# Side-chain replacements in a minibinder against RimI

The starting design is an 84-residue helical minibinder aimed at RimI, the ribosomal protein S18 acetylase from Cystobacterineae.

Target sequence: MGPTARCQTAGGGALRLECAPMTTPETHPAHAVKIRPATLADAAALTGLGARTFRDTFAADNTPENVEAFLASHYRPELQEAELKDPRNLYLLAELSGAPAGFALLRDGAREQGVQAERPLNLARLYVDRPFLGARVGAALMSRCLEEGRTRRHDVLWLGVWERNARAQAFYSRWGFTEVGEMHFLLGTDLQRDLVLALAL

Starting binder sequence: DLEEWAREEYKKILKRLEKLGEPLLADILEKAYRKARRKYRDALESSSSSSSEAKEAVYKEQFKEFKSIFKHFYERLKDLEAAQ

Predicted structure:
């Protein structure tokens, strides 16, 4: 069982799924968001995007020391390269007008206590970059994660979410995730409690 | 003995981190281990006049915390070794 990175959207992914009145075609998020599998060429971009989005999500409620310790141990180009090379991992990159806007990491077969599954799929990371909050990037990433899970015949999609991250919890609840357990998450030297959420596919 | 078990696990993880050339992670491990050990010793002192059931609950809770810390580092080791 590899480390379970927190699955968080920095407020943007959990936001409104309402259809807004007129936007320009170039800025209409649902039509412009492109989601593709990442390749090794994306490793540096994923490292930078991952570190930035994690910091943006957690820095206000955690010490700088613990946040930076986590980043130093999880976001390095060689680690993202290894993750991209592992056939059990699928990185999805969301792009808007050619710019990286968010990403997700799916891990085939990762298990956690409380998750009842024959063929589990772990949503290990889900992040939207701050400039793209409110552009439905989180919803687009989640929809693609569900599609990938169903196409690959997984029976359950599961994730961990910090117990104090109410915004992310609300987002996942709207997608039908339910609480099935809890787990520990080590942020530097701080042992935190995550809820384990699951969705039948 | 919980303290001896935890010390031996700490040493195993530390040795593997040193082999990988990971001094930052070794420092984090030491700090997390010392924090958990201090919490355990403080809990034992607070329960020194308590029943054997109360002392057993302290052991059980602290065992879970050490296990969680070490699980996270074993997971980090697995990822780092795969990245070589």
């Amino acid at each position: 069982m590899g480390p379970t990175a927190r699955c968080q959207t920095a407020g943007g992914g959990a936001l409104r799924l309402e259809c807004a009145p007129m936007t320009t075609p170039e800025t209409h998020p649902a039509h412009a968001v492109k989601i593709r599998p990442a390749t090794l060429a994306d490793a540096a971009a994923l490292t930078g995007l991952g570190a930035r989005t994690f910091r943006d999500t957690f820095a206000a409620d955690n010490t700088p020391e613990n946040v930076e310790a986590f980043l130093a141990s999880h976001y390095r180009p060689e680690l993202q390269e290894a993750e991209l090379k592992d056939p059990r991992n699928l990185y999805l990159l969301a792009e808007l007008s050619g710019a990286p806007a968010g990403f997700a990491l799916l891990r085939d077969g990762a298990r956690e206590q409380g998750v009842q599954a024959e063929r589990p799929l772990n949503l290990a990371r889900l992040y939207v970059d701050r400039p793209f909050l409110g552009a439905r990037v989180g919803a687009a990433l989640m929809s693609r994660c569900l599609e990938e899970g169903r196409t690959r015949r997984h029976d359950v999609l599961w994730l961990g979410v910090w117990e104090r991250n109410a915004r992310a919890q609300a987002f996942y609840s709207r997608w039908g995730f339910t609480e099935v357990g809890e787990m520990h998450f080590l942020l530097g030297t701080d042992l935190q409690r995550d809820l384990v959420l699951a969705l039948a596919l | 003995d919980l303290e001896e078990w935890a010390r031996e696990e700490y040493k195993k993880i530390l040795k593997r981190l040193e082999k990988l050339g990971e001094p930052l992670l070794a420092d984090i491990l030491e700090k997390a281990y010392r924090k958990a050990r201090r919490k355990y010793r403080d809990a034992l002192e607070s329960s020194s006049s308590s029943s054997s059931e109360a002392k057993e609950a302290v052991y059980k809770e602290q065992f879970k915390e050490f296990k969680s810390i070490f699980k996270h580092f074993y997971e980090r080791l697995k990822d780092l070794e795969a990245a070589q």

The binder rests on the target mainly through its second and third helices. Helix 2 lies against target Ala69, Ser73, Gly188 and Thr189. Helix 3 runs from target His184, Leu186 and Leu191 across to His74 and Leu79. Salt bridges join binder Glu22 to target Arg76 and binder Lys71 to target Glu112. Nothing here is measured in a lab: all structures and outcomes are computed.

## Trial 1: Ser68 to Glu, Glu75 to Pro, Leu80 to Val

With these three replacements in helix 3, the predicted association with the target deteriorates sharply. Binder Ser68 had hydrogen-bonded to target His184, and binder Leu80 had rested on target Leu79. The variant cannot be placed reliably, so its contacts are unknown. Proline disrupts helices and glutamate may crowd the serine's site, but neither is tested alone. The starting design remains the current lead.

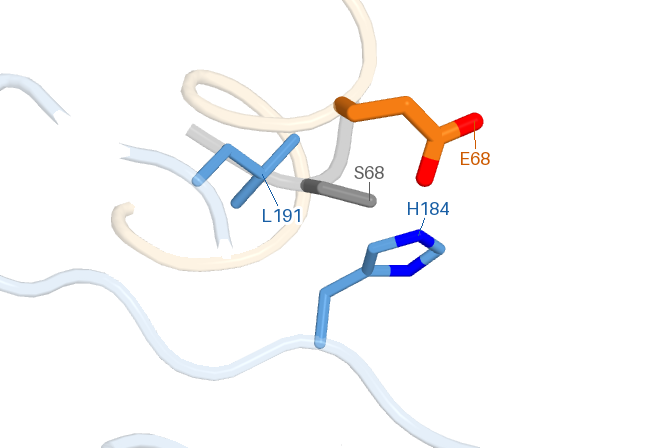
Ser68 to Glu near target His184 and Leu191, with the old side chain gray, the new one orange and target residues blue. Each close-up shows one of several predicted models, with close polar atoms joined by dashes; the text follows the consensus of the predictions, so the two can differ.

## Trial 2: Lys67 to Arg

Lys67 to Arg renders the binder less potent in the prediction. The helix 3 lysine had no steady partner, while the arginine grazes target Gln113 and the binder adopts a different pose. The charge is unchanged, and so faint a contact does not explain the loss. The replacement is dropped.

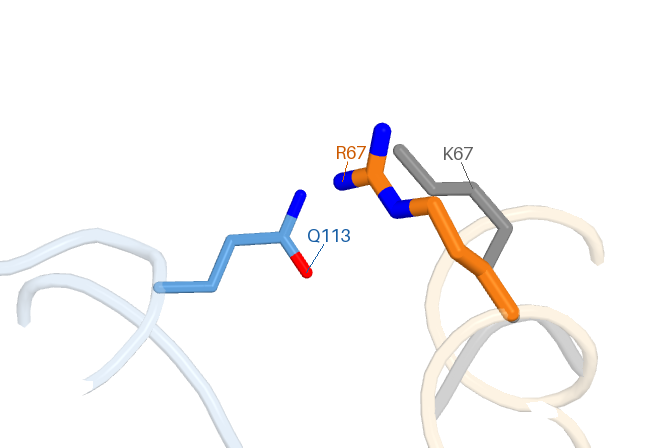
Lys67 to Arg near target Gln113, with the old binder laid onto the new pose.

## Trial 3: Lys78 to Tyr

The predicted affinity after Lys78 to Tyr is improved over the current lead. This helix 3 lysine made no lasting contact, whereas the tyrosine lies against target Met1. Binder Arg76 also gains packing on target Ser73. A broad ring probably offers methionine a better surface than a flexible, charged chain does. This variant becomes the current lead.

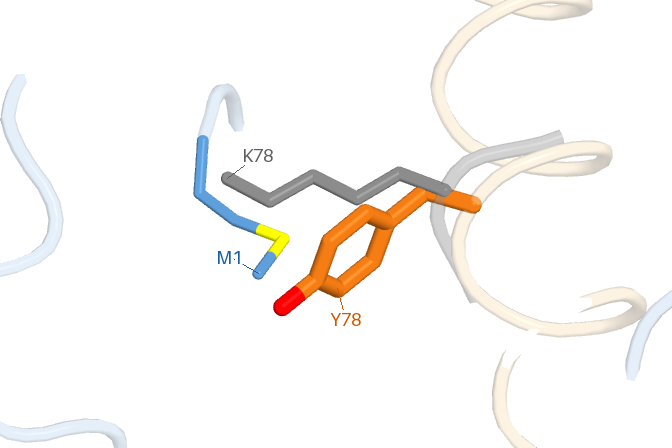
Lys78 to Tyr beside target Met1.

## Trial 4: Ile28 to Leu, Ala32 to Ser, Glu75 to Trp

This variant's computed affinity probably stays level with the current lead. In helix 2, Leu28 covers target Ala69 and Gly188 as isoleucine did, and Ser32, like alanine, makes only glancing contact. In helix 3, Glu75 had lain along target Gly2, Pro3 and Thr4, while tryptophan just brushes target Cys7 and Arg107. The pose shifts, and the added bulk appears to find no snug site. None of the three is kept.

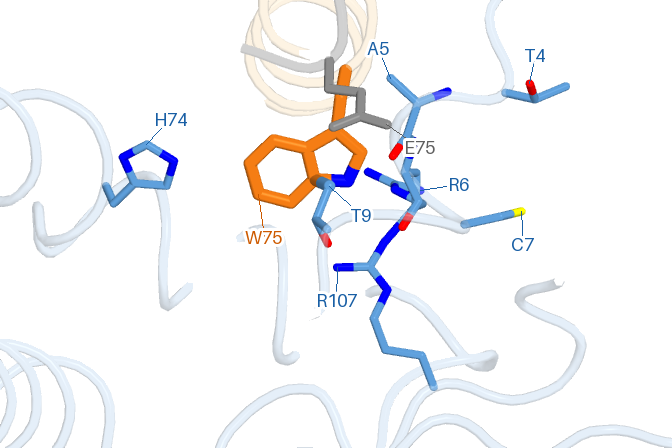
Glu75 to Trp, with target residues including Thr4, Cys7 and Arg107.

## Trial 5: Arg76 to Leu

Arg76 to Leu in the binder is expected to lower affinity for the target. The helix 3 arginine hydrogen-bonded to target His74 and the backbone of target Ser73, and pressed against both residues. Leucine retains only the packing on His74. In this setting the lost contacts seem to go uncompensated, and the current lead stands.

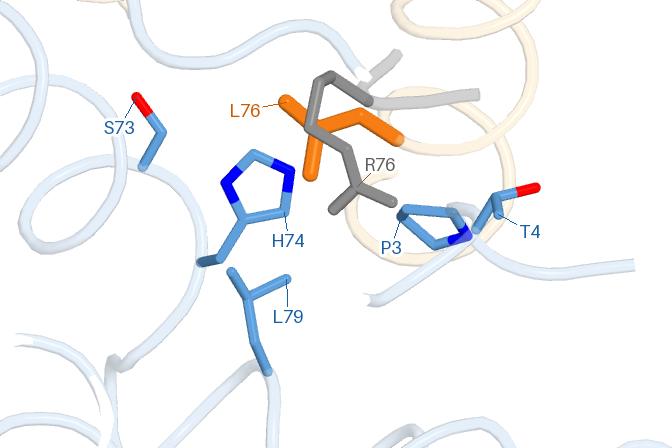
Binder Arg76 to Leu beside target Ser73 and His74.

## Trial 6: His72 to Gln, Asp79 to Leu, Ala82 to Leu

The modelled effect of these helix 3 replacements on binding is an improvement. Binder His72 had simply rested on target Leu186. Glutamine keeps that contact, adds target Phe185, and hydrogen-bonds to the backbone of target His184 and Leu186. An amide suits an exposed strand edge because it can both donate and accept hydrogen bonds.

Binder Asp79 hardly reached the target, but leucine there settles against target Ala82 and Glu83, also removing a negative charge near that glutamate. Binder Leu82 makes a new contact with target Ala82, while binder Ser68 loses its bond to target His184. The three replacements share the credit and enter the current lead together.

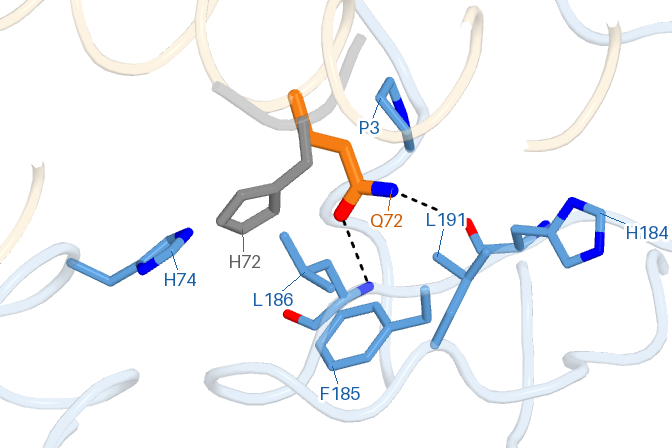
His72 to Gln beside target His184, Phe185 and Leu186.

## Trial 7: Lys71 to Glu

With Lys71 to Glu, the predicted association seems to hold. The helix 3 lysine lay against target Met1, and glutamate meets target Pro3 instead, while binder Glu75 loses its hold on target Thr4. Tolerance of a charge reversal suggests that this position contributes little. The current lead keeps lysine.

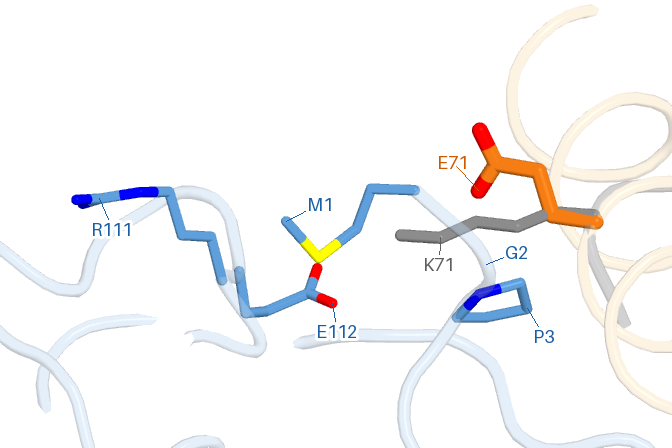
Lys71 to Glu near target Met1, Pro3 and Glu112.

## Trial 8: Lys64 to His

Lys64 to His leaves the binder about as potent as before in the model. This helix 3 lysine formed a salt bridge with target Glu182 and leaned on target His184. Histidine only skims target Gln113 and His184. The bridge seems dispensable, perhaps because water competes for both charges. The replacement is not adopted.

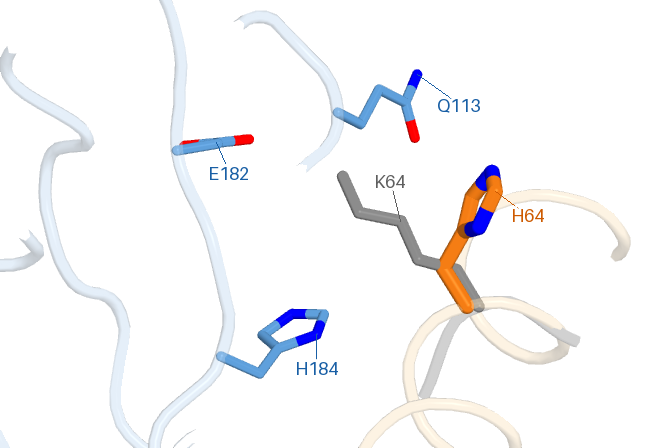
Lys64 to His near target Gln113, Glu182 and His184.

## Trial 9: Glu22 to Ser, Ile28 to Phe, Lys35 to Pro, Leu79 to Asn

Predicted affinity with these four replacements is greatly diminished versus the current lead. No dependable pose emerges. Binder Glu22, in a loop, had paired with target Arg76, binder Ile28 had covered target Ala69, and binder Leu79 had met target Ala82 and Glu83. Serine cannot form that salt bridge, asparagine gives up a nonpolar surface, and proline may distort helix 2. The causes cannot be separated, and all four are discarded.

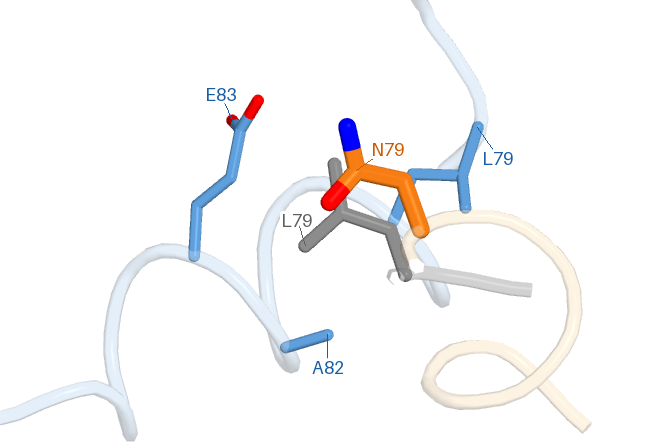
Binder Leu79 to Asn near target Leu79, Ala82 and Glu83, with the variant laid onto the earlier design's pose.

## Trial 10: Arg16 to Lys, Glu65 to Gln, Arg76 to Leu, Leu80 to Ile

This variant's computed affinity probably rises above the current lead. Binder position 16, in helix 1, has no steady target contact before or after. In helix 3, Gln65 keeps glutamate's packing on target Leu191 and adds target His184, while Ile80 touches target Leu79 more lightly than leucine did. Binder Lys35 gains a hydrogen bond to target Thr189.

Binder Leu76 again forfeits arginine's hydrogen bonds, but now lies against both target Ser73 and His74. It also removes a positive charge that, in the current lead, sits close to target Arg125. Since the same replacement lowered predicted affinity in trial 5, either its value depends on the surrounding residues or the other changes outweigh its cost. All four are carried forward.

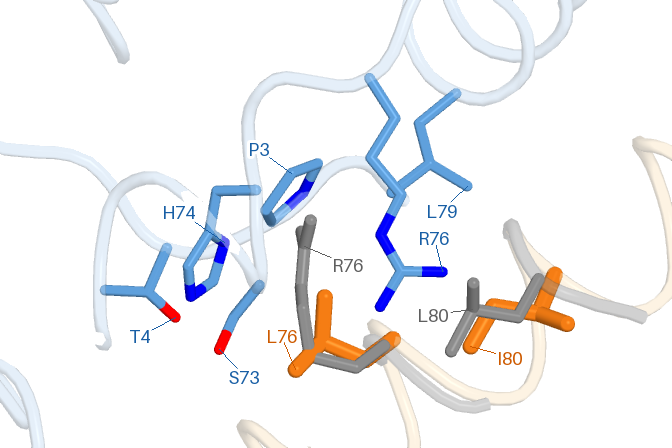
Binder Arg76 to Leu and Leu80 to Ile, with target Ser73, His74 and Leu79.

## Trial 11: Lys71 to Ala

Lys71 to Ala is expected to leave affinity for the target intact. In the current lead the lysine pairs with target Glu112, whereas alanine has no steady partner. Together with the glutamate variant, this suggests that neither length nor positive charge is needed here. The current lead is unchanged.

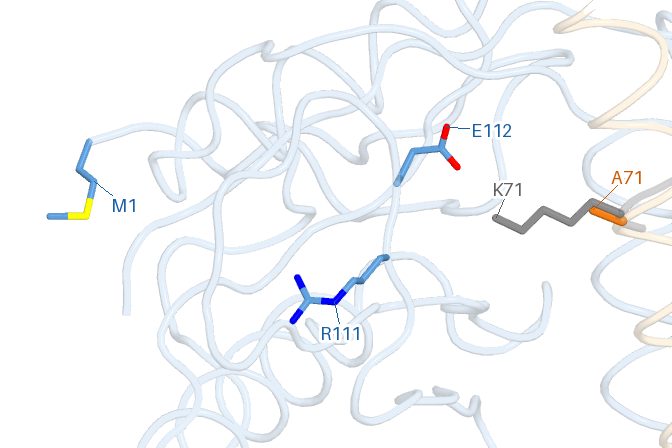
Lys71 to Ala near target Met1, Arg111 and Glu112.

## Trial 12: Glu22 to Tyr, Ile28 to Asn, Glu75 to Met

The modelled effect of this trio on binding is a large reduction. Binder Glu22 had bridged to target Arg76, with binder Ile28 on target Ala69 and binder Glu75 on target Met1. The variant's placement is too uncertain to show what takes over. Losing the charge pair or putting a polar amide against alanine could each contribute. The set is dropped.

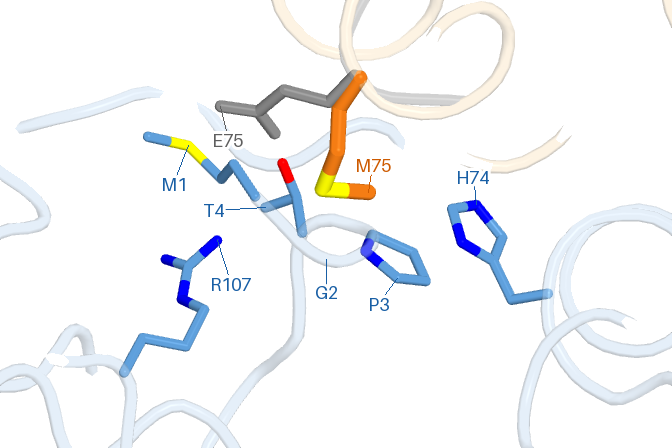
Glu75 to Met near target Met1, Pro3 and Thr4, with the variant laid onto the earlier design's pose.

## Trial 13: Glu22 to Trp, Lys35 to Gln, Gln72 to Tyr

With these replacements, the predicted association deteriorates severely. Binder Trp22 lies against target Arg76 and Leu79 in place of the salt bridge. Binder Gln35 loses lysine's hydrogen bond to target Thr189. Binder Tyr72 still meets target Leu186 and bonds to target His74, but gives up glutamine's backbone bonds to target His184 and Leu186. The new ring contacts apparently do not repay the polar losses, though no single change can be blamed. None is retained.

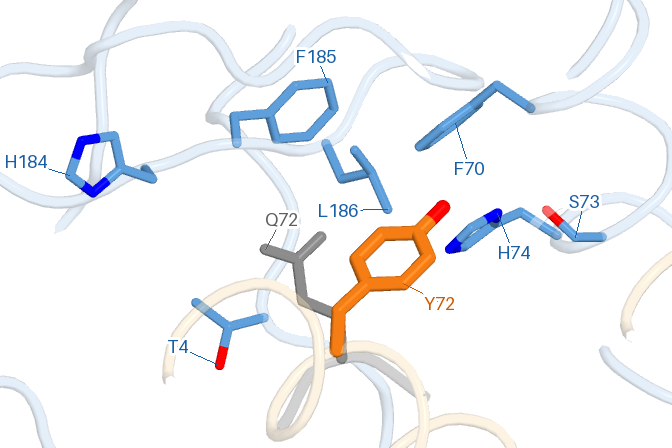
Gln72 to Tyr among target His74, His184, Phe185 and Leu186.

## Trial 14: Lys31 to Asp, Lys64 to Asn, Tyr78 to His, Ala83 to Ile

These four replacements make the binder less potent in the prediction. Binder Asp31 stays on target Thr189, while binder Asn64 gives up the bridge to target Glu182. Binder Tyr78, which in the current lead hydrogen-bonds to target Asp86, becomes a histidine resting on target Met1. Binder Ile83 adds target Leu79 to alanine's contact with target Glu78, but binder Leu82 leaves target Ala82. Trial 8 argues against the bridge alone being responsible, and the contacts do not settle the cause. The current lead stays.

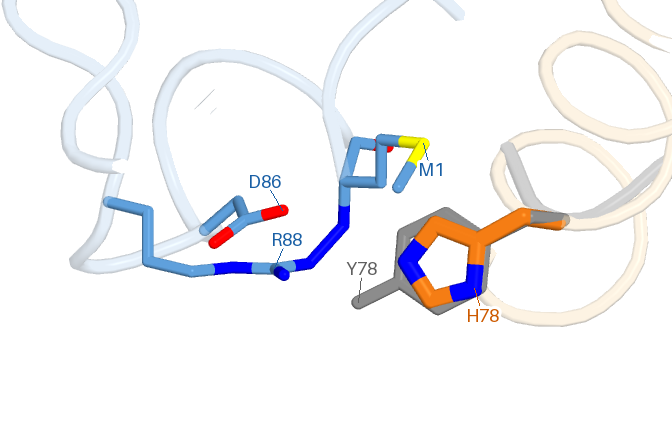
Tyr78 to His near target Met1, Asp86 and Arg88.

## Trial 15: Tyr78 to Phe

With Tyr78 to Phe, the predicted affinity of the current lead is retained. Removing the hydroxyl ends the hydrogen bond to target Asp86, and the ring only grazes target Asp86 and Arg88. The earlier gain from tyrosine therefore seems to owe more to the ring than to that bond. Tyrosine is kept.

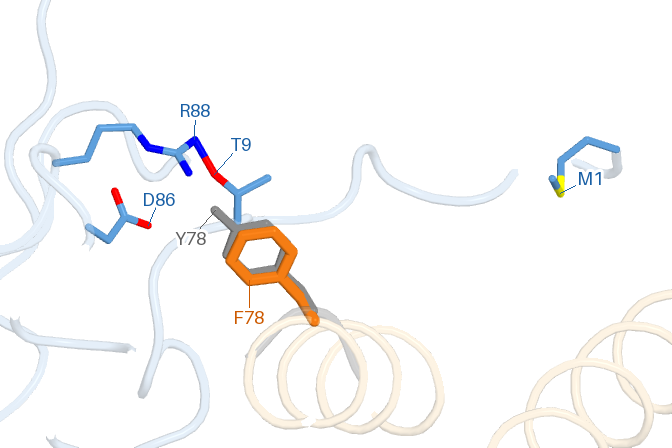
Tyr78 to Phe near target Met1, Asp86 and Arg88.

## The resulting design

The best design overall comes from trial 10 and also carries the replacements from trials 3 and 6. It is predicted to bind far better than the starting design, with a confidently modelled interface.

Final binder sequence: DLEEWAREEYKKILKKLEKLGEPLLADILEKAYRKARRKYRDALESSSSSSSEAKEAVYKEQFKQFKSIFKQFYELLYLIELAQ

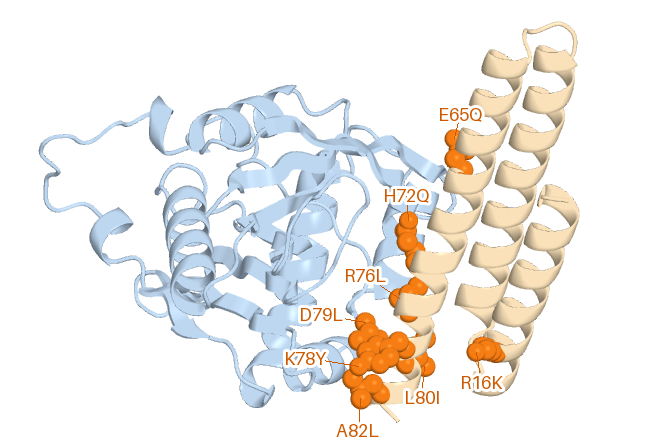
The final complex, with the target pale blue, the binder pale orange and side chains that differ from the start as orange spheres.

## What this target wants from a binder

The predictions favor a third helix that combines hydrogen bonds to the target's strand with nonpolar packing on its helices. They favor glutamine at binder position 72, facing the backbone of target His184 and Leu186, and leucines at binder positions 79 and 82, against target Ala82, although these were gained as a group. Binder position 78 suits tyrosine or phenylalanine, the former being the only gain traced to a single replacement. Binder Leu76, over target Ser73 and His74, is supported only in combination with changes that include Gln65, which covers target His184 and Leu191.

Outside helix 3, the predictions favor keeping an aliphatic side chain at binder position 28, against target Ala69, and binder Glu22 opposite target Arg76. Every variant lacking that glutamate fares far worse, though each carries other changes. The salt bridges from binder Lys64 and Lys71 appear individually expendable.

Arginine at binder position 67 is disfavored. On the weaker evidence of combined replacements, it is also prudent to avoid proline in the contacting helices, asparagine at binder positions 28 and 79, and tyrosine in place of binder Gln72.